Biochemist: The target is a CSD domain-containing protein, and the binder is a nanobody.
Target sequence: MPTGTVKWFNTTKGYGFIAPEGGGSDVFVHISAVERSGLTGLADDQKVSFELAEGRDGRQMASDLKLL
Starting nanobody: QVQLQESGGGLVQAGGSLRLSCATSTHLFDILAMAWFRQAPGKEREFVAVLEVWLDTTDYANSVKNRFTISRDNAKNTVYLQMNSLKPEDTAVYYCAAELKPGDTPPPEDYDNWGQGTQVTVSS

A model of the two together, with the target as the first chain:
Amino acid sequence: MPTGTVKWFNTTKGYGFIAPEGGGSDVFVHISAVERSGLTGLADDQKVSFELAEGRDGRQMASDLKLL
Amino acid sequence: QVQLQESGGGLVQAGGSLRLSCATSTHLFDILAMAWFRQAPGKEREFVAVLEVWLDTTDYANSVKNRFTISRDNAKNTVYLQMNSLKPEDTAVYYCAAELKPGDTPPPEDYDNWGQGTQVTVSS
């Protein structure tokens, strides 16, 4: 189960990024995935677990978020 | 710090077409938004088009809607502005601009990286 720490999330922009535990590239998260996870937003520095999902253009993004 | 280089400007007759390119020194997914602005002599810089990179959405100024198209090639880290049905009033220096992903020192809100500009001249 991938985990990470929210770098930032902006409800006005409608997206943000998670810094994955152990390093690597930041993981994109769309507000729709946050809402489908039962959340209204993500706070900076919030620890989360998530799944990786593949977008239409092949890029990976976070889904199924849970606050840790 | 990202470098932006515009190309593709030039002289074109009214009704013609031109495609501008904006090559970046970084991967497009290091960028939040890429935009085109233009500035004619003695006028303020005006917005032309924007591509929201991670949302994959576009928007345009009303004066260019349905004539200009912003697009990208992720493999080449390049954003394009296809300009069709050009008019003399489209004559300007065209600039590409980028809003970067936040790093250790967050960039200012608006666009914080600009190209040097490329001249587009539309003759009648």
């Amino acid at each position: 189960m991938p985990t990470g720490t929210v770098k930032w999330f902006n409800t006005t922009k409608g997206y943000g990024f998670i810094a994955p535990e152990g390093g690597g590239s930041d993981v994109f998260v769309h507000i729709s995935a946050v809402e489908r996870s039962g959340l209204t937003g993500l706070a900076d520095d919030q620890k989360v677990s998530f799944e990786l999902a593949e977008g239409r253009d092949g890029r990976q993004m976070a889904s199924d978020l849970k606050l840790l | 710090q990202v470098q932006l280089q515009e190309s593709g400007g030039g002289l074109v007759q009214a009704g013609g077409s031109l495609r501008l390119s904006c090559a970046t020194s970084t991967h497009l997914f290091d960028i939040l938004a890429m935009a085109w602005f233009r500035q004619a002599p003695g006028k303020e810089r005006e917005f032309v088009a924007v591509l929201e990179v991670w949302l994959d959405t576009t928007d345009y100024a009303n004066s260019v809607k349905n004539r200009f198209t912003i697009s990208r090639d992720n493999a080449k880290n390049t954003v394009y502005l296809q300009m069709n049905s050009l008019k003399p009033e489209d004559t300007a220096v065209y600039y590409c601009a980028a809003e970067l992903k936040p790093g250790d020192t967050p960039p200012p809100e608006d666009y914080d990286n600009w190209g040097q500009g490329t001249q587009v001249t539309v003759s009648s």
No binding has been measured here: the structures, and every gain or loss described, are computed predictions.

Biochemist: Counting residues along each chain as shown, take the variant with two mutations in CDR3, E to L at position 99 and K to M at position 101. How does it compare with the starting design?

Structural biologist: It ranks worse, so the start remains the current lead. In the start, binder E99 forms a salt bridge with target K13, and binder K101 packs against target F17. The variant has no reliable modelled placement for either new side chain. Leucine has no charge to offer K13, which probably matters, but the two mutations came together and can't be judged separately.

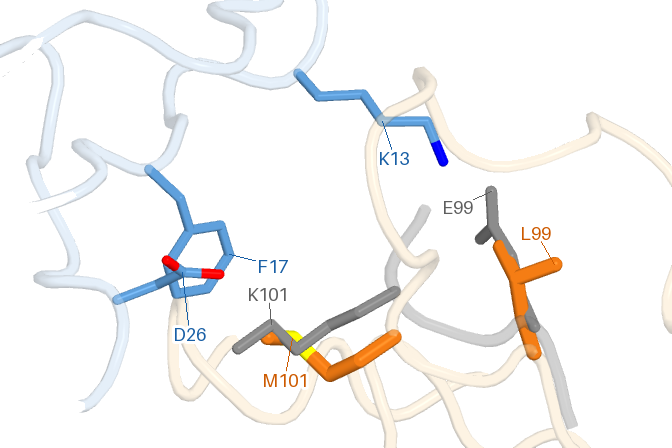
E99L and K101M, with the old side chains gray, the new ones orange and target residues K13, F17 and D26 blue. The close-ups each come from a single predicted structure, whose polar contacts are dashed; only those that persist from model to model count as bonds in the text.

Biochemist: Next, F to I at position 29, in CDR1.

Structural biologist: The modelled interface is essentially unchanged, and the current lead stays as it was. F29 lies against target R59, while isoleucine makes no lasting contact with the target. As the ranking hardly moves, the contact with R59 probably contributes little.

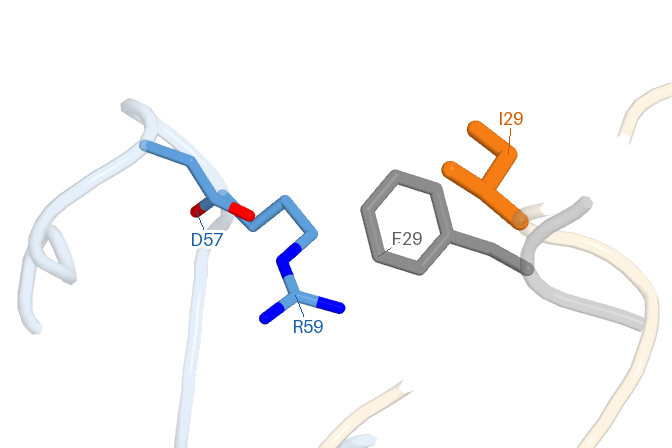
F29I, shown with target residues D57 and R59.

Biochemist: In CDR3, P to R at position 106. Does it matter?

Structural biologist: Predicted affinity increases greatly, and this variant becomes the current lead, carrying R106 forward. Yet neither the old proline nor the new arginine holds a steady contact with the target. Instead the modelled pose shifts: binder E52 gains a salt bridge with target K13, and binder P102 now packs on target N10. The benefit therefore looks indirect, though the contacts don't show how arginine brings it about.

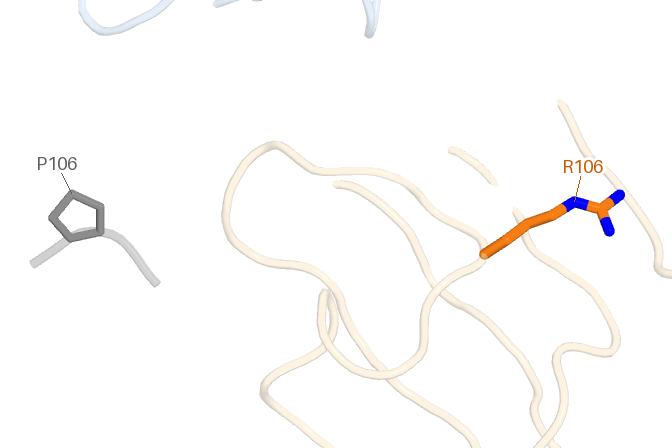
P106R, with the old binder laid onto the new pose and no target residue close enough to be drawn.

Biochemist: With R106 in place, consider G to S at position 103, also in CDR3.

Structural biologist: This one ranks far worse, and the lead is kept. The backbone of G103 hydrogen-bonds to target K13; S103 loses that and only grazes target K7. The pose moves again. Binder K101 gains packing on target F17 and a salt bridge with target D26, but P102 leaves N10. Glycine has no side chain, so even serine's small one may be unwelcome here.

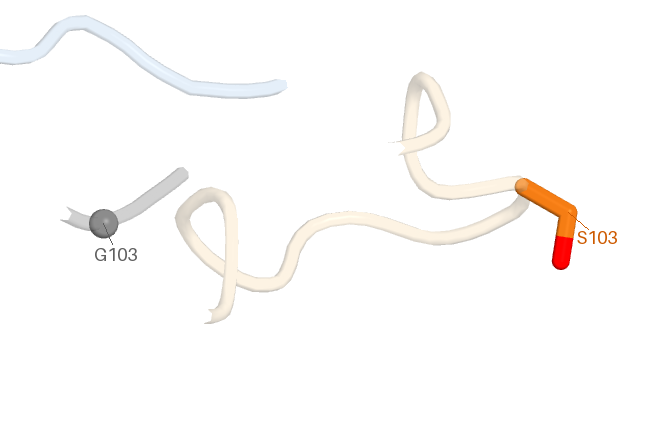
G103S, with the old binder laid onto the new pose and no target residue close enough to be drawn.

Biochemist: Then W to Y at position 54, in CDR2.

Structural biologist: The mutation is expected to hurt, and W54 stays. Tryptophan packs on target Y15, F17, F28 and R59. Tyrosine keeps the three aromatic partners but loses R59. A likely reason is its smaller ring system, which covers less of the surface.

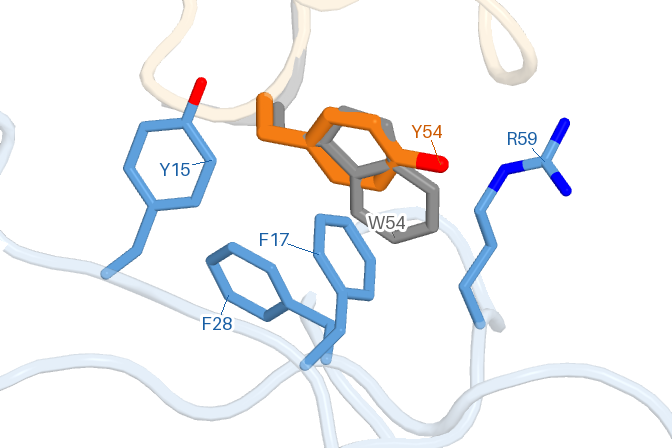
W54Y, shown with target residues Y15, F17, F28 and R59.

Biochemist: L to D at position 32, in CDR1?

Structural biologist: The modelled interface deteriorates severely, leaving the lead unchanged. L32 sits against target W8 and Y15, two aromatic residues. D32 has no dependable modelled position. A charged side chain is probably a poor substitute for a greasy one on this surface.

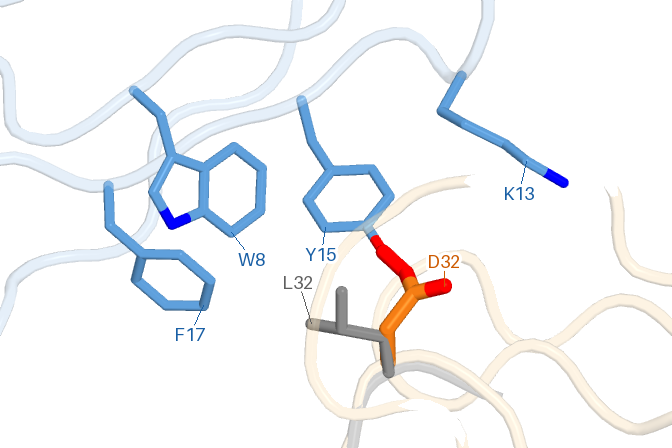
L32D, shown with target residues W8, K13, Y15 and F17.

Biochemist: Now D to K at position 56, in CDR2, which reverses the charge.

Structural biologist: Predicted affinity decreases, so D56 is retained. It packs on target R56 and forms a salt bridge with it. K56 pairs with target D57 instead, but its positive charge lies close to that of target R59. Repulsion there may outweigh the new salt bridge.

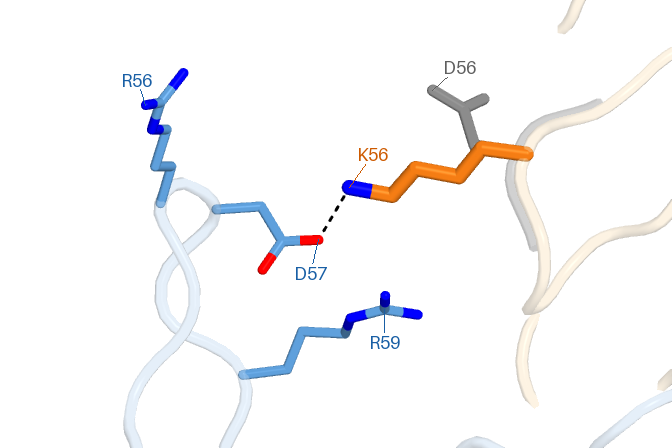
D56K, shown with target residues R56, D57 and R59.

Biochemist: Back to position 54, this time W to S.

Structural biologist: That ranks far worse, and the tryptophan stays. Its packing on Y15, F17, F28 and R59 has no counterpart, since S54 can't be placed with confidence. Serine is small and polar, so it presumably can't replace that broad aromatic surface.

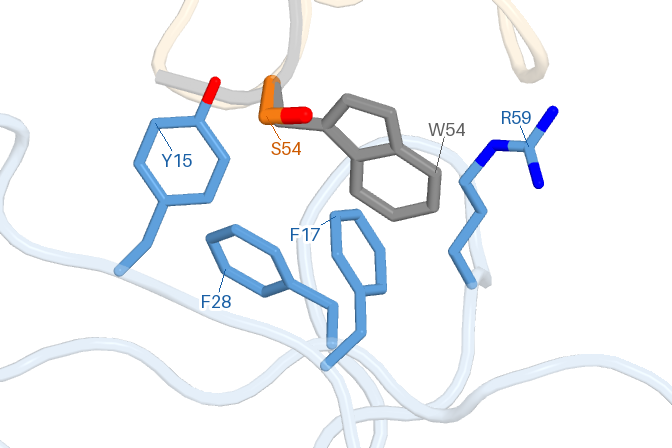
W54S, laid onto the earlier design's pose, with target residues Y15, F17, F28 and R59.

Biochemist: A double variant: L to F at position 55 in CDR2, and G to D at position 103 in CDR3.

Structural biologist: Together they are expected to hurt badly, and neither is adopted. L55 packs on target Y15, and the backbone of G103 hydrogen-bonds to target K13. Neither replacement has a trustworthy modelled position. The pair doesn't reveal which mutation does the damage, or whether both do.

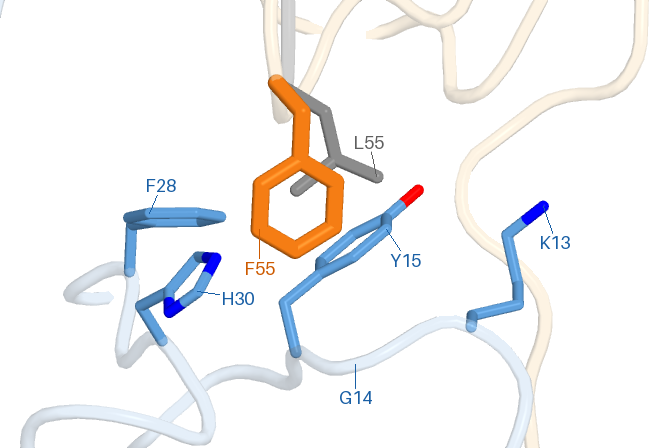
L55F, laid onto the earlier design's pose, with target residues K13, G14, Y15, F28 and H30.

Biochemist: What about L to I at position 32, a change of shape rather than polarity?

Structural biologist: The modelled interface deteriorates sharply, so L32 remains. Isoleucine still packs on target W8 and Y15, but contacts elsewhere disappear: binder W54 from Y15, and binder P102 from N10. The different branching may disturb how the neighboring residues settle, though the contacts alone don't account for so large a drop.

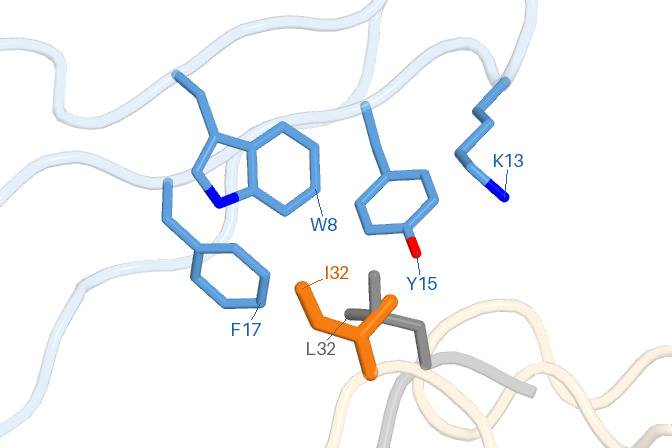
L32I, shown with target residues W8, K13, Y15 and F17.

Biochemist: E to F at position 52, in CDR2?

Structural biologist: Predicted affinity falls steeply, and E52 stays in the lead. Glutamate forms a salt bridge with target K13; phenylalanine has no reliable modelled placement. An uncharged ring can't replace that ionic pairing, which is a plausible cause.

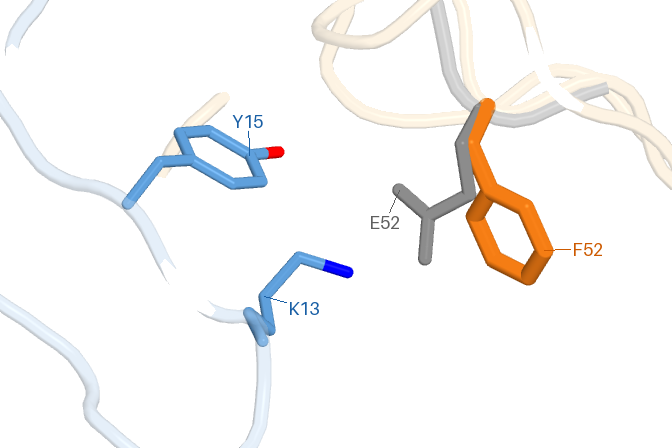
E52F, laid onto the earlier design's pose, with target residues K13 and Y15.

Biochemist: Consider T to F at position 105, in CDR3.

Structural biologist: It ranks worse, and the lead doesn't change. T105 makes only slight contact with target K13, whereas F105 packs on it. That local gain comes with losses around it: L32 no longer packs on Y15, E99 loses its salt bridge with K13, and P102 leaves N10. The bulky ring may be crowding out better partners.

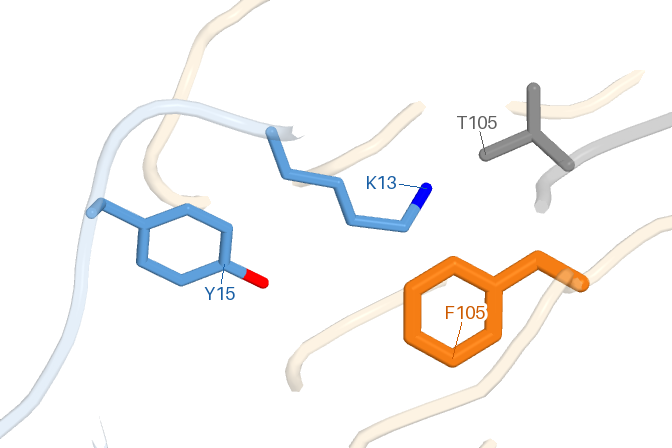
T105F, shown with target residues K13 and Y15.

Biochemist: Position 56 again, now D to Y.

Structural biologist: The mutation is expected to help, and Y56 joins R106 in the new current lead. The aspartate's salt bridge with target R56 is gone, but tyrosine packs on both R56 and D57 and hydrogen-bonds to D57. It probably suits this mixed-charge spot because it offers a broad ring and a polar group without a net charge.

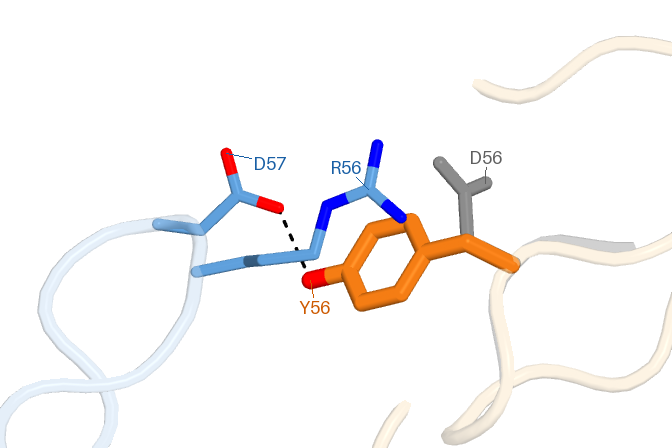
D56Y, shown with target residues R56 and D57.

Biochemist: On that lead, T to D at position 105.

Structural biologist: Alone, it makes the modelled interface much worse, so T105 stays for now. D105 finds no steady partner on the target. K101 gains packing on F17, but E52 loses its salt bridge with K13, Y56 its packing on D57, and G103 its backbone hydrogen bond to K13. A negative charge near a lysine sounds favorable, yet in this model the two don't pair.

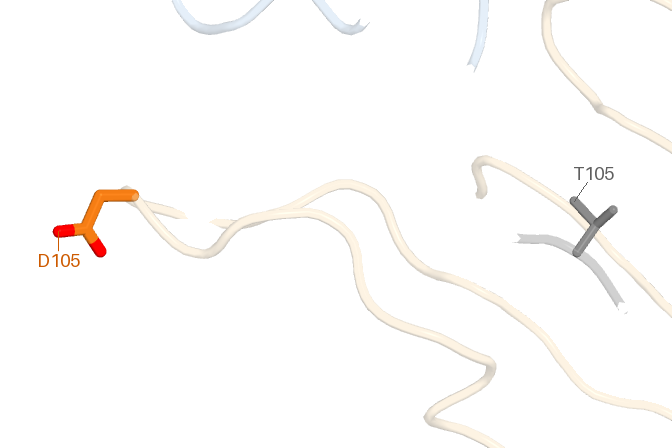
T105D, with the old binder laid onto the new pose and no target residue close enough to be drawn.

Biochemist: And T to D at position 105 combined with P to A at position 107, both in CDR3?

Structural biologist: This pair ranks better than the current lead and replaces it, so D105 and A107 are carried forward with R106 and Y56. Now D105 does form a salt bridge with target K13, and E52 adds packing and a hydrogen bond to target Y15. A107 itself has no steady contact, as was true of P107. Since D105 alone does badly, its predicted benefit depends on A107, perhaps because losing the proline frees the loop to adjust. A107 without D105 is untested.

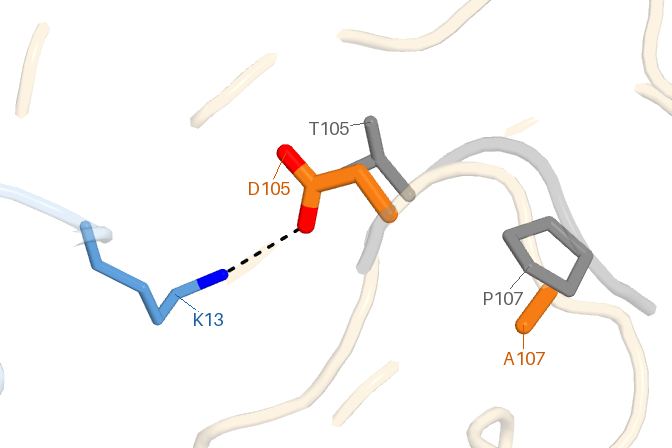
T105D and P107A, shown with target residue K13.

Biochemist: With those in place, Y to A at position 56.

Structural biologist: Predicted affinity decreases, and Y56 is kept. Alanine loses the packing on target R56 and D57 along with the hydrogen bond to D57, and gains no steady contact in return. It is probably just too small to reach them.

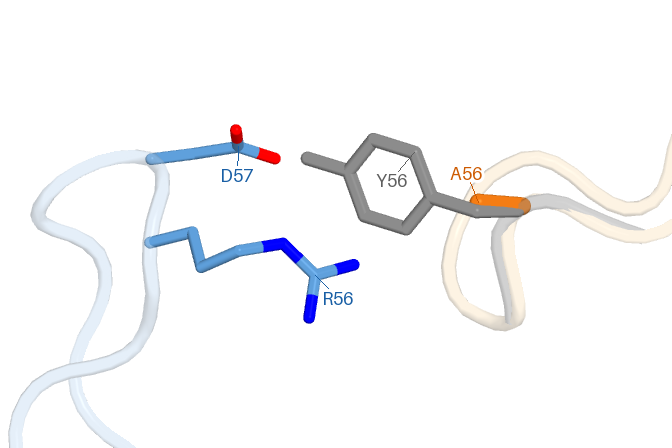
Y56A, shown with target residues R56 and D57.

Biochemist: L to D at position 32, in this newer lead?

Structural biologist: It is expected to hurt badly here too, and L32 stays. This time D32 has clear contacts, a salt bridge with target K13 and a hydrogen bond to target Y15. But the packing on W8 and Y15 is lost, and E52 gives up both its contacts with Y15. The new polar contacts apparently don't repay the lost hydrophobic ones.

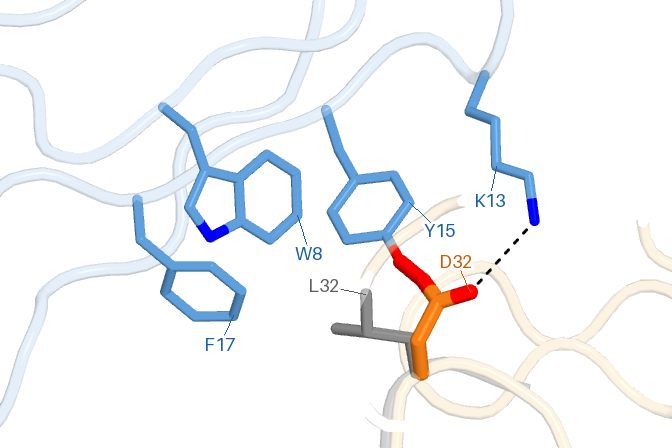
L32D in the newer lead, shown with target residues W8, K13, Y15 and F17.

Biochemist: Y to R at position 56?

Structural biologist: The variant ranks far worse, and the lead stands. R56 on the binder packs on target D57 and forms a salt bridge with it, but it loses the packing on target R56 and sits near the like charge of target R59. As with lysine here, repulsion may cost more than the salt bridge returns.

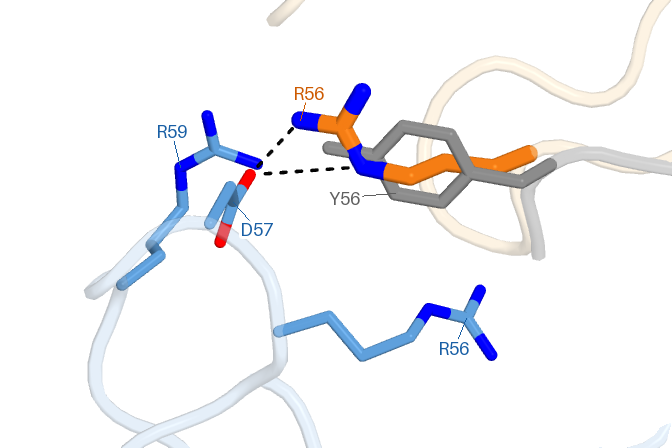
Y56R, shown with target residues R56, D57 and R59.

Biochemist: Which design is the overall best, then?

Structural biologist: The one carrying D56Y, T105D, P106R and P107A, which ranks far better than the start.
Best design: QVQLQESGGGLVQAGGSLRLSCATSTHLFDILAMAWFRQAPGKEREFVAVLEVWLYTTDYANSVKNRFTISRDNAKNTVYLQMNSLKPEDTAVYYCAAELKPGDDRAPEDYDNWGQGTQVTVSS

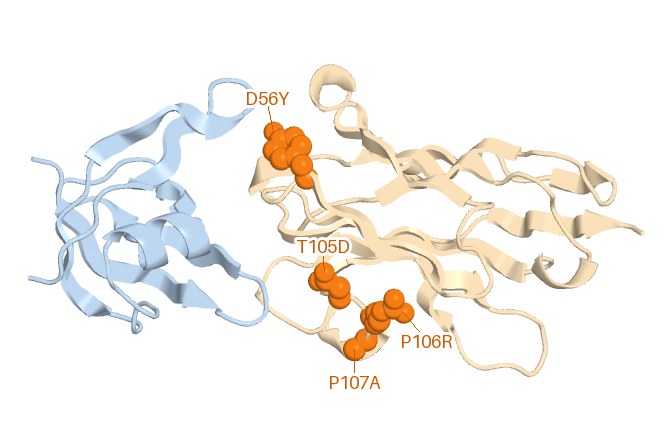
The whole complex, with the target pale blue, the binder pale orange and the side chains that differ from the start as orange spheres.

Biochemist: So what does this target want from a binder?

Structural biologist: The predictions favor three things. First, hydrophobic cover for the target's aromatic residues. Position 32 wants leucine, as both isoleucine and aspartate do far worse, and position 54 wants tryptophan, with tyrosine a weaker choice and serine a poor one. L55 also packs on Y15, but it was only changed alongside G103.

Second, negative charge around target K13. E52 is well supported. E99 fits the same pattern, though it was tested only in a pair. D105 helps only together with A107. Position 103 favors glycine: serine does far worse, and aspartate was tried only with L55F.

Third, a neutral side chain with both a ring and a polar group beside target R56, D57 and R59. Tyrosine at position 56 outranks aspartate and alanine, and lysine and arginine also lose out, so avoid positive charge there. Position 29 seems more forgiving.

R106 is a reminder that a residue can matter in the predictions without touching the target. And a new contact isn't proof of a better design: several variants gain one and still rank worse.